Shaping a nanobody against GlcG

A leucine on a helix of the GlcG protein from Nitratireductor offers its greasy side chain to our binder, a nanobody of 112 residues. Around it lie more helical surface, strands and loops.

Target sequence: MNSVTNIDLETTIRLLGLCAERAGEIGVAMSFSVVDTAGHPVAIHRMDGAGWATLGFAQGKATAAAAMRMPSADLGTRWKDFPALTTAATVLNNGHFVPLPGGFPLKVDGVVVGAIGASGGTGAQDADACLTGIAKLGGLDPQQ

Starting nanobody: EVQLVESGGGLVQAGGSLRLSCVASGITISNDFMAWYRQPPGNERDWVATIYEEIISYADSVKGRFTVSRDNAKNTLYLQMNSLEPEDTATYYCWDNDDSIWGQGTLVTVSS

Backbone model:
């Protein structure tokens, strides 16, 4: 038997709110997606003014980070000379695999419990919003 | 054993500066997702700043006054605090997300 810990909805909603707040401070409208360890969507936020295509990119970045347990940008660097791998991963994950900046694993006690992805700004802006939200959530966790 | 130890806190007059250090042992922090927090007396911990690789973010209340940096050779995270105000009075903590560990904190007191 193997147990898997996944992020719950309550924590996901808090995280998404913190990330959206940071995107607002930056002045960029974004979409955010949180997935569990199997890449299943838990929740998505699209800020007013974010382009509708940003939803798909946010989910694809989150899925890539969850699948590979690393930032989606690092995966993009790792696979830059192997575009067939990105194509195969995209097909095998029903179009949800975007190895570009803005996707991050979510960890509790060093264990990946899901991932978040963002789209709508530059790669650095997307990363800022995600990482700031994660940091604020970690500091609010009573077990941390 | 993984350990984070903050230092450099103390008493400083308003308008002054302090540099806090967070020395890591048992791990290498060179690319870790880390943050600074502070806990004002009688209040909850507040986020101050985040660093991950080259990406640094600041809370609005400290932006322009505080600077985060990391010295890989010394395995140390820094918080340079300039233009200190009485509301900056708090115990300051460093946090490493990758290992889910907190330091014990260093007290900063800013007098009027």
């Amino acid at each position: 038997m193997n147990s898997v810990t996944n992020i719950d909805l309550e924590t996901t909603i808090r995280l998404l709110g913190l990330c959206a707040e940071r995107a607002g401070e930056i002045g960029v409208a974004m979409s955010f997606s949180v997935v569990d360890t199997a890449g299943h969507p838990v929740a998505i936020h699209r800020m007013d003014g974010a382009g509708w295509a940003t939803l798909g990119f946010a989910q694809g970045k989150a899925t890539a980070a969850a699948a590979m347990r690393m930032p989606s940008a690092d995966l993009g660097t790792r696979w830059k000379d192997f575009p067939a791998l990105t194509t195969a991963a995209t097909v095998l994950n029903n179009g949800h695999f975007v190895p570009l900046p803005g996707g991050f694993p979510l960890k509790v006690d060093g264990v990946v419990v899901g991932a978040i992805g963002a789209s709508g700004g530059t790669g650095a802006q997307d990363a800022d919003a995600c990482l700031t939200g994660i940091a604020k959530l970690g500091g609010l966790d009573p077990q941390q | 054993e993984v350990q984070l130890v903050e230092s450099g806190g103390g008493l400083v007059q308003a308008g002054g500066s302090l540099r806090l250090s967070c020395v890591a042992s048992g791990i290498t922090i060179s690319n870790d997702f880390m943050a600074w927090y502070r806990q004002p007396p009688g209040n909850e911990r507040d986020w101050v700043a985040t660093i991950y690789e080259e990406i640094i973010s600041y809370a609005d209340s400290v932006k322009g006054r505080f600077t985060v940096s990391r010295d890989n050779a010394k395995n140390t995270l820094y918080l340079q605090m300039n233009s200190l105000e009485p509301e900056d009075t708090a115990t300051y903590y460093c946090w490493d997300n990758d290992d889910s560990i907190w330091g014990q904190g260093t007290l900063v007191t800013v007098s009027s």

Every structure and outcome here is a computational prediction, and none comes from an assay. Numbering runs sequentially along each chain and follows no antibody scheme. Swaps are always in the nanobody, and each trial is compared with the parent sequence, the best design up to that point.

1. Does Phe33→Leu + Thr50→Val raise binding? Phe33, in CDR1, rests on the target's helical residues Leu131, Ile134 and Ala135, while Thr50, in CDR2, only grazes Leu131 and Ala135. Result: It does, by prediction, and both swaps enter the parent sequence. Leu33 keeps target Leu131 and Ile134, and Val50 settles against Leu131 and Ala135. Elsewhere, binder Asp60 gains a salt bridge to target Arg22, and binder Trp95 and Asp98 meet target Gly138 and Lys107, respectively. Trading a hydroxyl for a methyl plausibly suits this nonpolar patch, though the trial cannot divide the credit.

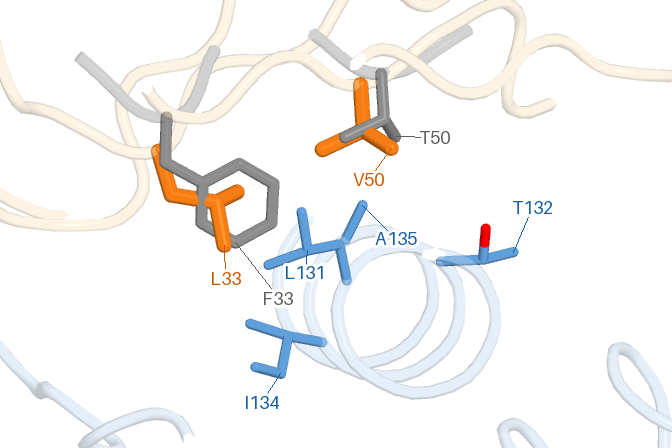
Phe33→Leu + Thr50→Val beside target Leu131, Thr132, Ile134 and Ala135, with old side chains gray, new ones orange and target residues blue. In every panel, a dashed line is a polar contact in that particular model; the text counts only contacts that most of the models share.

2. How would you describe the impact of Ile55→Val + Ser57→Asp? Both sit in CDR2, where Ile55 leans on target Ala127 and Leu131, and Ser57 hydrogen-bonds to target Asp128. Result: Strongly negative, the prediction says, so the parent stays. The variant finds no reliable placement, leaving no new contacts to read. Shortening a hydrophobic side chain could hurt, as could putting one carboxylate beside another.

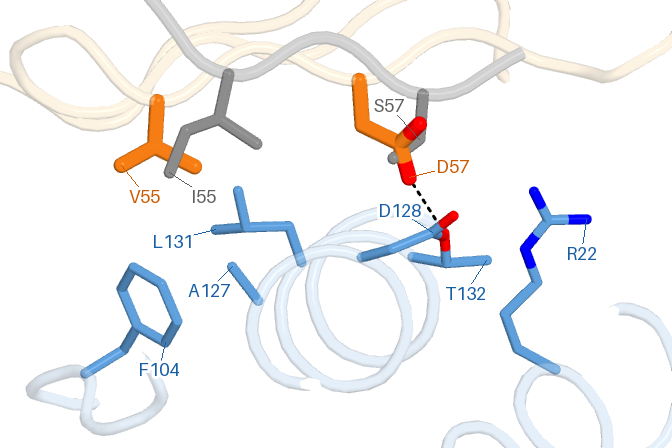
Ile55→Val + Ser57→Asp with target Ala127, Asp128 and Leu131 among the residues drawn.

3. Does binding rise after Val50→Phe + Ser57→Asp? Val50 lies against target Leu131 and Ala135, and Ser57 has its hydrogen bond to target Asp128. Result: No, predicted binding falls steeply, and neither swap is kept. Phe50 adds target Thr132 to its contacts. Asp57 forms a salt bridge with target Arg22 but also sits near the like charge of Asp128. Binder Tyr52 loses target Pro71, and binder Ile55 loses target Ala127. Repulsion, crowding by the ring, or both may outweigh the new contacts.

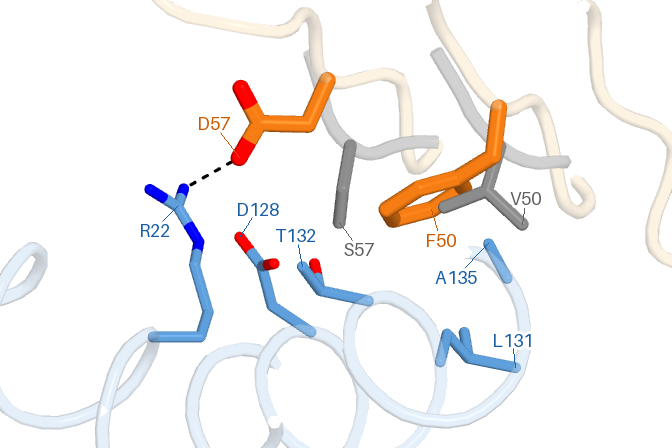
Val50→Phe + Ser57→Asp near target Arg22, Asp128, Leu131, Thr132 and Ala135.

4. Would ordering Tyr52→Leu give us a better binder than we have now? Tyr52, in CDR2, spans the target's Pro71, Phe104 and Leu131. Result: Yes, a better binder is predicted, and Leu52 joins the parent. It gives up Pro71 but holds Phe104 and Leu131. In CDR3, binder Asp98 gains a backbone-to-backbone hydrogen bond with target Asp109, while binder Ser100 stops nestling against that residue. A compact, wholly nonpolar side chain probably fits here more comfortably than a long phenol.

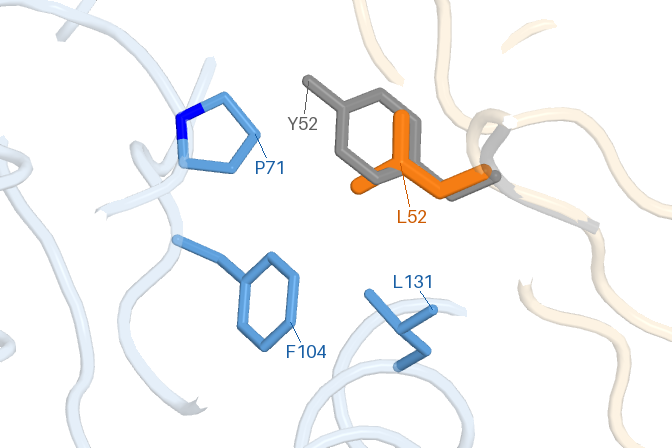
Tyr52→Leu beside target Pro71, Phe104 and Leu131.

5. Does Val50→Thr + Ile55→Val leave binding unchanged? Val50 covers target Leu131 and Ala135, and Ile55 now reaches target Phe104 as well as Ala127 and Leu131. Result: No, modelled binding goes far down, and the parent stands. Thr50 keeps the same neighbours, but Val55 no longer reaches Phe104. Hydrogen bonds from binder Tyr37 and Asp98 to the backbone of target Gly139 and Asp109, respectively, also vanish. Both swaps remove nonpolar surface, which is the likely cost.

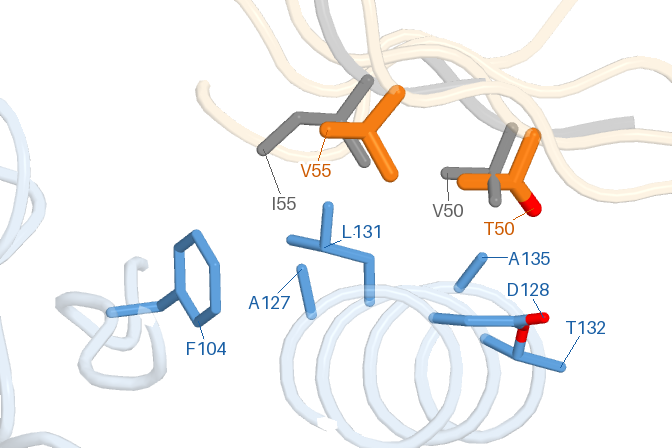
Val50→Thr + Ile55→Val near target Phe104, Ala127, Leu131 and Ala135.

6. How does Ile55→Phe + Asp98→Ser alter the interaction? Ile55 touches target Phe104, Ala127 and Leu131. Asp98 lies along the target's strand residue Lys107, forms a salt bridge with it, and bonds backbone to backbone with the target loop at Asp109 and Gly110. Result: The predicted interaction is greatly diminished, and both swaps are dropped. Phe55 loses Phe104 despite its size. Ser98 preserves the backbone bonds but lets go of Lys107, and binder Ser100 loses its hydrogen bond to the Asp109 backbone. The missing charge pair is a reasonable suspect, though the ring may share the blame.

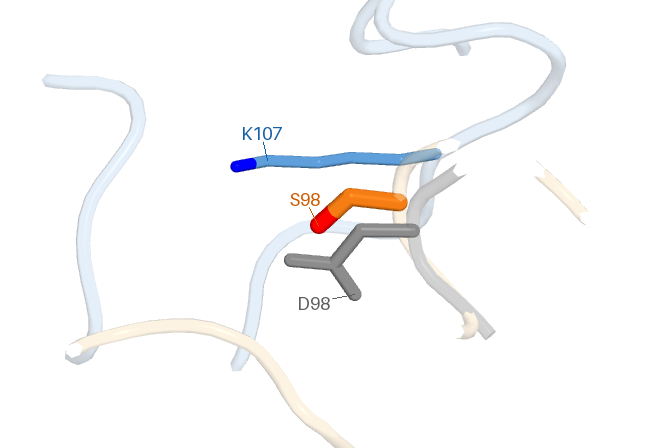
The Asp98→Ser swap beside target Lys107.

7. Does Asp98→Tyr raise binding? This time only the residue that pairs with target Lys107, and holds the backbone of target Asp109 and Gly110, changes. Result: It doesn't; it lowers predicted binding sharply, so Asp98 remains. No dependable bound arrangement emerges. Tyrosine is bulky and neutral, and presumably cannot replace a small carboxylate facing a lysine.

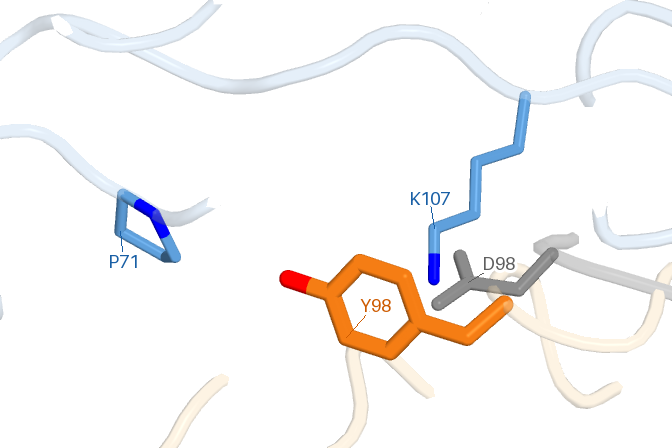
Asp98→Tyr with target Pro71 and Lys107.

8. What impact would you expect from Leu33→Gly? In the current parent, Leu33 rests against target Ile134. Result: A negative one, most likely, and the swap is set aside. Gly33 merely brushes target Leu131, and the nanobody shifts. Binder Tyr37 moves its packing from target Gly139 to Ala135 and Gly138, binder Trp47 picks up Ala135, and binder Ile55 loses target Ala127. Removing the side chain probably leaves a hollow that this resettling cannot make good.

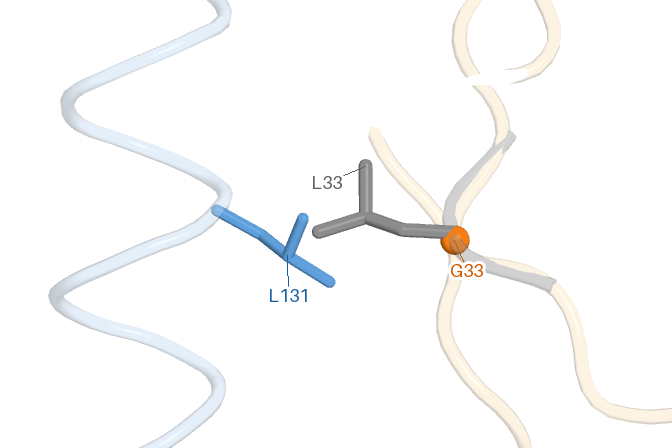
Leu33→Gly near target Leu131, with the old binder laid onto the new pose.

9. Does binding rise after Ile55→Leu + Asp98→Val? Ile55 sits against target Phe104, Ala127 and Leu131, while Asp98 engages target Lys107 and the loop beyond it. Result: No, computed binding falls a long way, and the parent is retained. The complex cannot be modelled with confidence. Valine has no charge to offer the lysine, which could be explanation enough, so we learn little about leucine at 55.

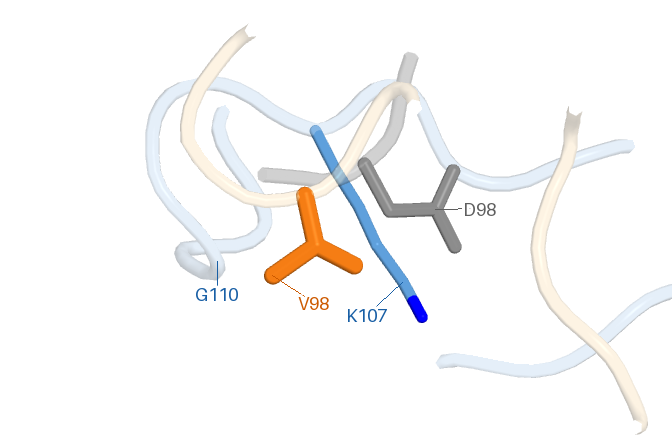
Asp98→Val near target Lys107 and Gly110, with the variant laid onto the earlier design's pose.

10. Would ordering Asp98→Gln give us a better binder? Asp98 brings its salt bridge to target Lys107 and its backbone bonds to target Asp109 and Gly110. Result: No, a much worse binder is predicted, and we keep the aspartate. Again there is no trustworthy docking. Glutamine can hydrogen-bond but is longer and uncharged, which suggests that polarity alone is not enough here.

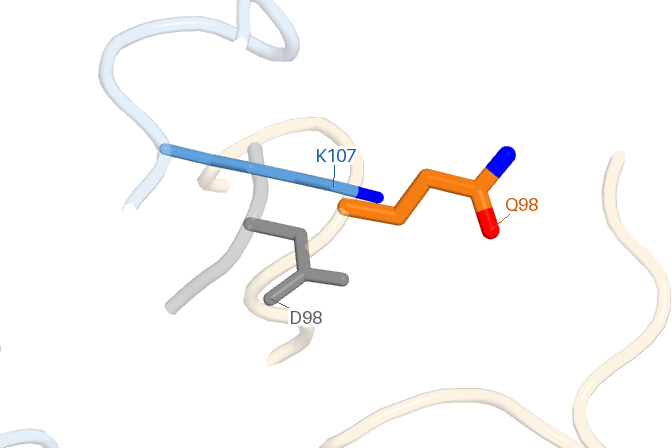
Asp98→Gln beside target Lys107.

11. Does Ser57→His leave binding unchanged? The small hydroxyl of Ser57 hydrogen-bonds to the target's helical Asp128. Result: No, predicted binding goes down heavily, and Ser57 stays. His57 still bonds to Asp128 and even presses against it, so the contacts do not explain the loss. Since both variants with aspartate here also fare badly, the position may favor something small and neutral.

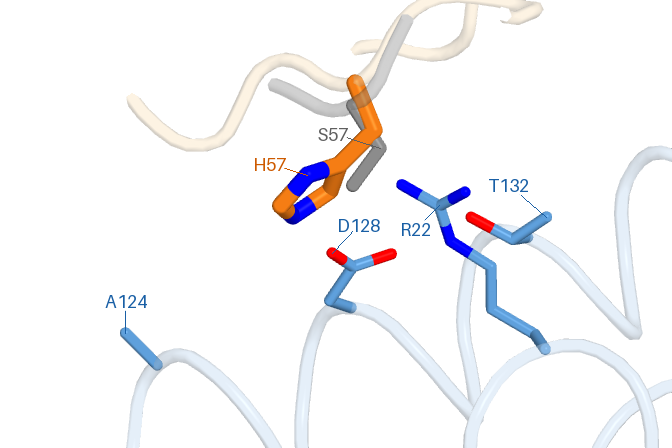
Ser57→His among target Arg22, Ala124, Asp128 and Thr132.

12. How does Leu52→Val + Asp99→Asn alter the interaction? Leu52 touches target Phe104 and Leu131, and Asp99, in CDR3, skims target Asp109 and Gly110. Result: The modelled interaction is diminished, and the pair is not adopted. Both new residues keep their predecessors' contacts. Binder Glu53 and Ser57 now touch target Asp74 and Asp128, respectively, binder Lys63 nears the like-charged target Arg22, and binder Ile55 loses target Ala127. Valine may be too short to seat CDR2 as leucine does, but the swaps are not separated.

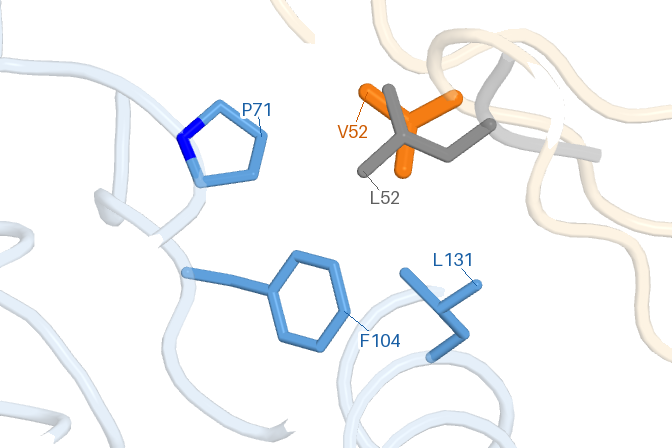
The Leu52→Val swap beside target Pro71, Phe104 and Leu131.

13. Does Leu33→Phe raise binding? Leu33 lies against target Ile134, and this swap restores the starting residue. Result: It doesn't; it lowers predicted binding, so leucine stays. Phe33 touches target Leu131 as well as Ile134, and binder Trp47 and Ser100 gain contact with target Ala135 and Asp109, respectively. However, binder Val50 comes away from Leu131 and Ala135, and binder Asp98 no longer lies snugly along target Lys107. The ring seems to win contact at its neighbours' expense. Together with glycine, it points to a middle size.

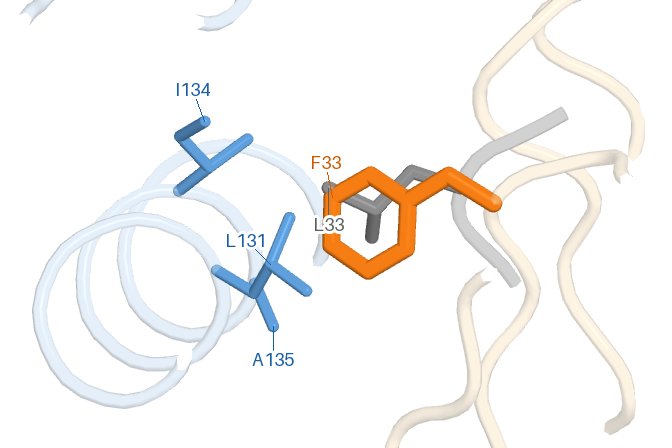
Leu33→Phe beside target Leu131, Ile134 and Ala135.

14. How would you describe the impact of Thr28→Asn + Asp99→Asn? Thr28, in CDR1, has no lasting contact with the target, and Asp99 only skims target Asp109 and Gly110. Result: Positive, most likely, and both swaps pass into the parent. Asn28 stays clear of the target and Asn99 remains marginal, while the binder's framework Tyr37 gains a hydrogen bond to the backbone of target Lys136. Removing a negative charge near Asp109 might help, but Asn99 also appears in the weaker design of trial 12. Local contacts do not explain the gain, and neither swap can claim it alone.

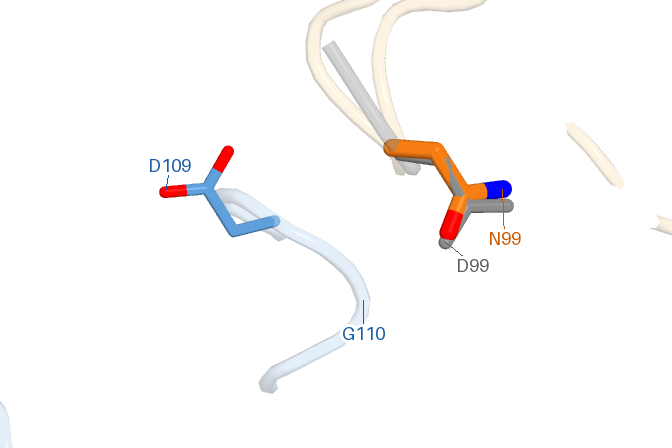
The Asp99→Asn swap near target Asp109 and Gly110.

15. Does binding rise after Tyr58→Glu? Tyr58, in CDR2, hydrogen-bonds through its backbone to target Arg22. Result: No, it falls in the prediction, and Tyr58 is retained. Glu58 makes only glancing contact with Arg22. Binder Asp60 comes near the like-charged target Glu25, and binder Asp98 loses its backbone bond to target Asp109, although binder Ser100 now touches that residue. A nearby arginine does not guarantee a salt bridge, and the tyrosine may help hold this stretch in position.

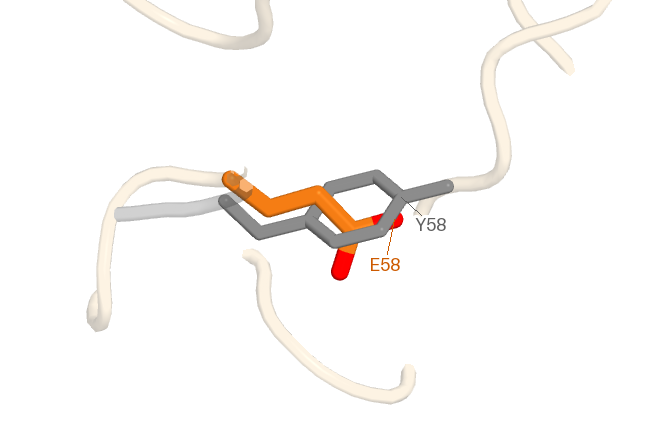
Tyr58→Glu, with no target residue close enough to be drawn.

The best design overall comes from trial 14 and carries Thr28→Asn + Phe33→Leu + Thr50→Val + Tyr52→Leu + Asp99→Asn. It is predicted to bind far better than the starting nanobody, with a confidently modelled interface.

Final nanobody: EVQLVESGGGLVQAGGSLRLSCVASGINISNDLMAWYRQPPGNERDWVAVILEEIISYADSVKGRFTVSRDNAKNTLYLQMNSLEPEDTATYYCWDNDNSIWGQGTLVTVSS

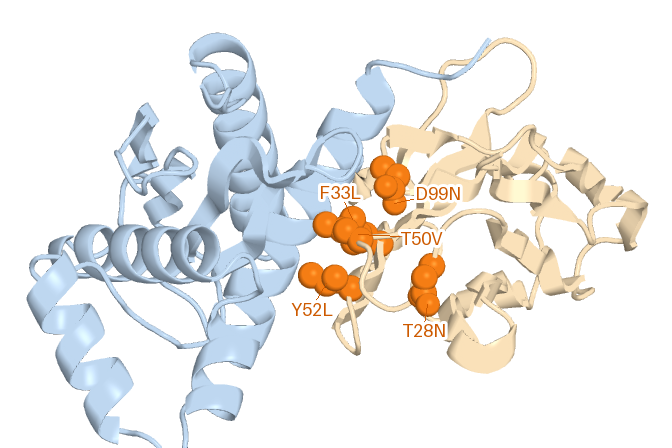
The whole final complex, with the target pale blue, the binder pale orange and the side chains that differ from the start shown as orange spheres.

So what does this target want? The predictions favor medium-sized aliphatic side chains around target Leu131: binder Leu33 toward Ile134, Val50 toward Ala135, and Leu52 and Ile55 toward Phe104. The evidence is most direct at 33 and 52, since 50 and 55 never change alone. Framework Tyr37, Trp47 and Trp102 extend the contact along the helix.

Around that core, the predictions favor binder Asp98 facing target Lys107, a small neutral Ser57 facing target Asp128, and Tyr58 and Asp60 beside target Arg22. They argue against neutral replacements at 98, an aromatic ring at 33 or 52, glycine at 33, histidine or probably aspartate at 57, and glutamate at 58.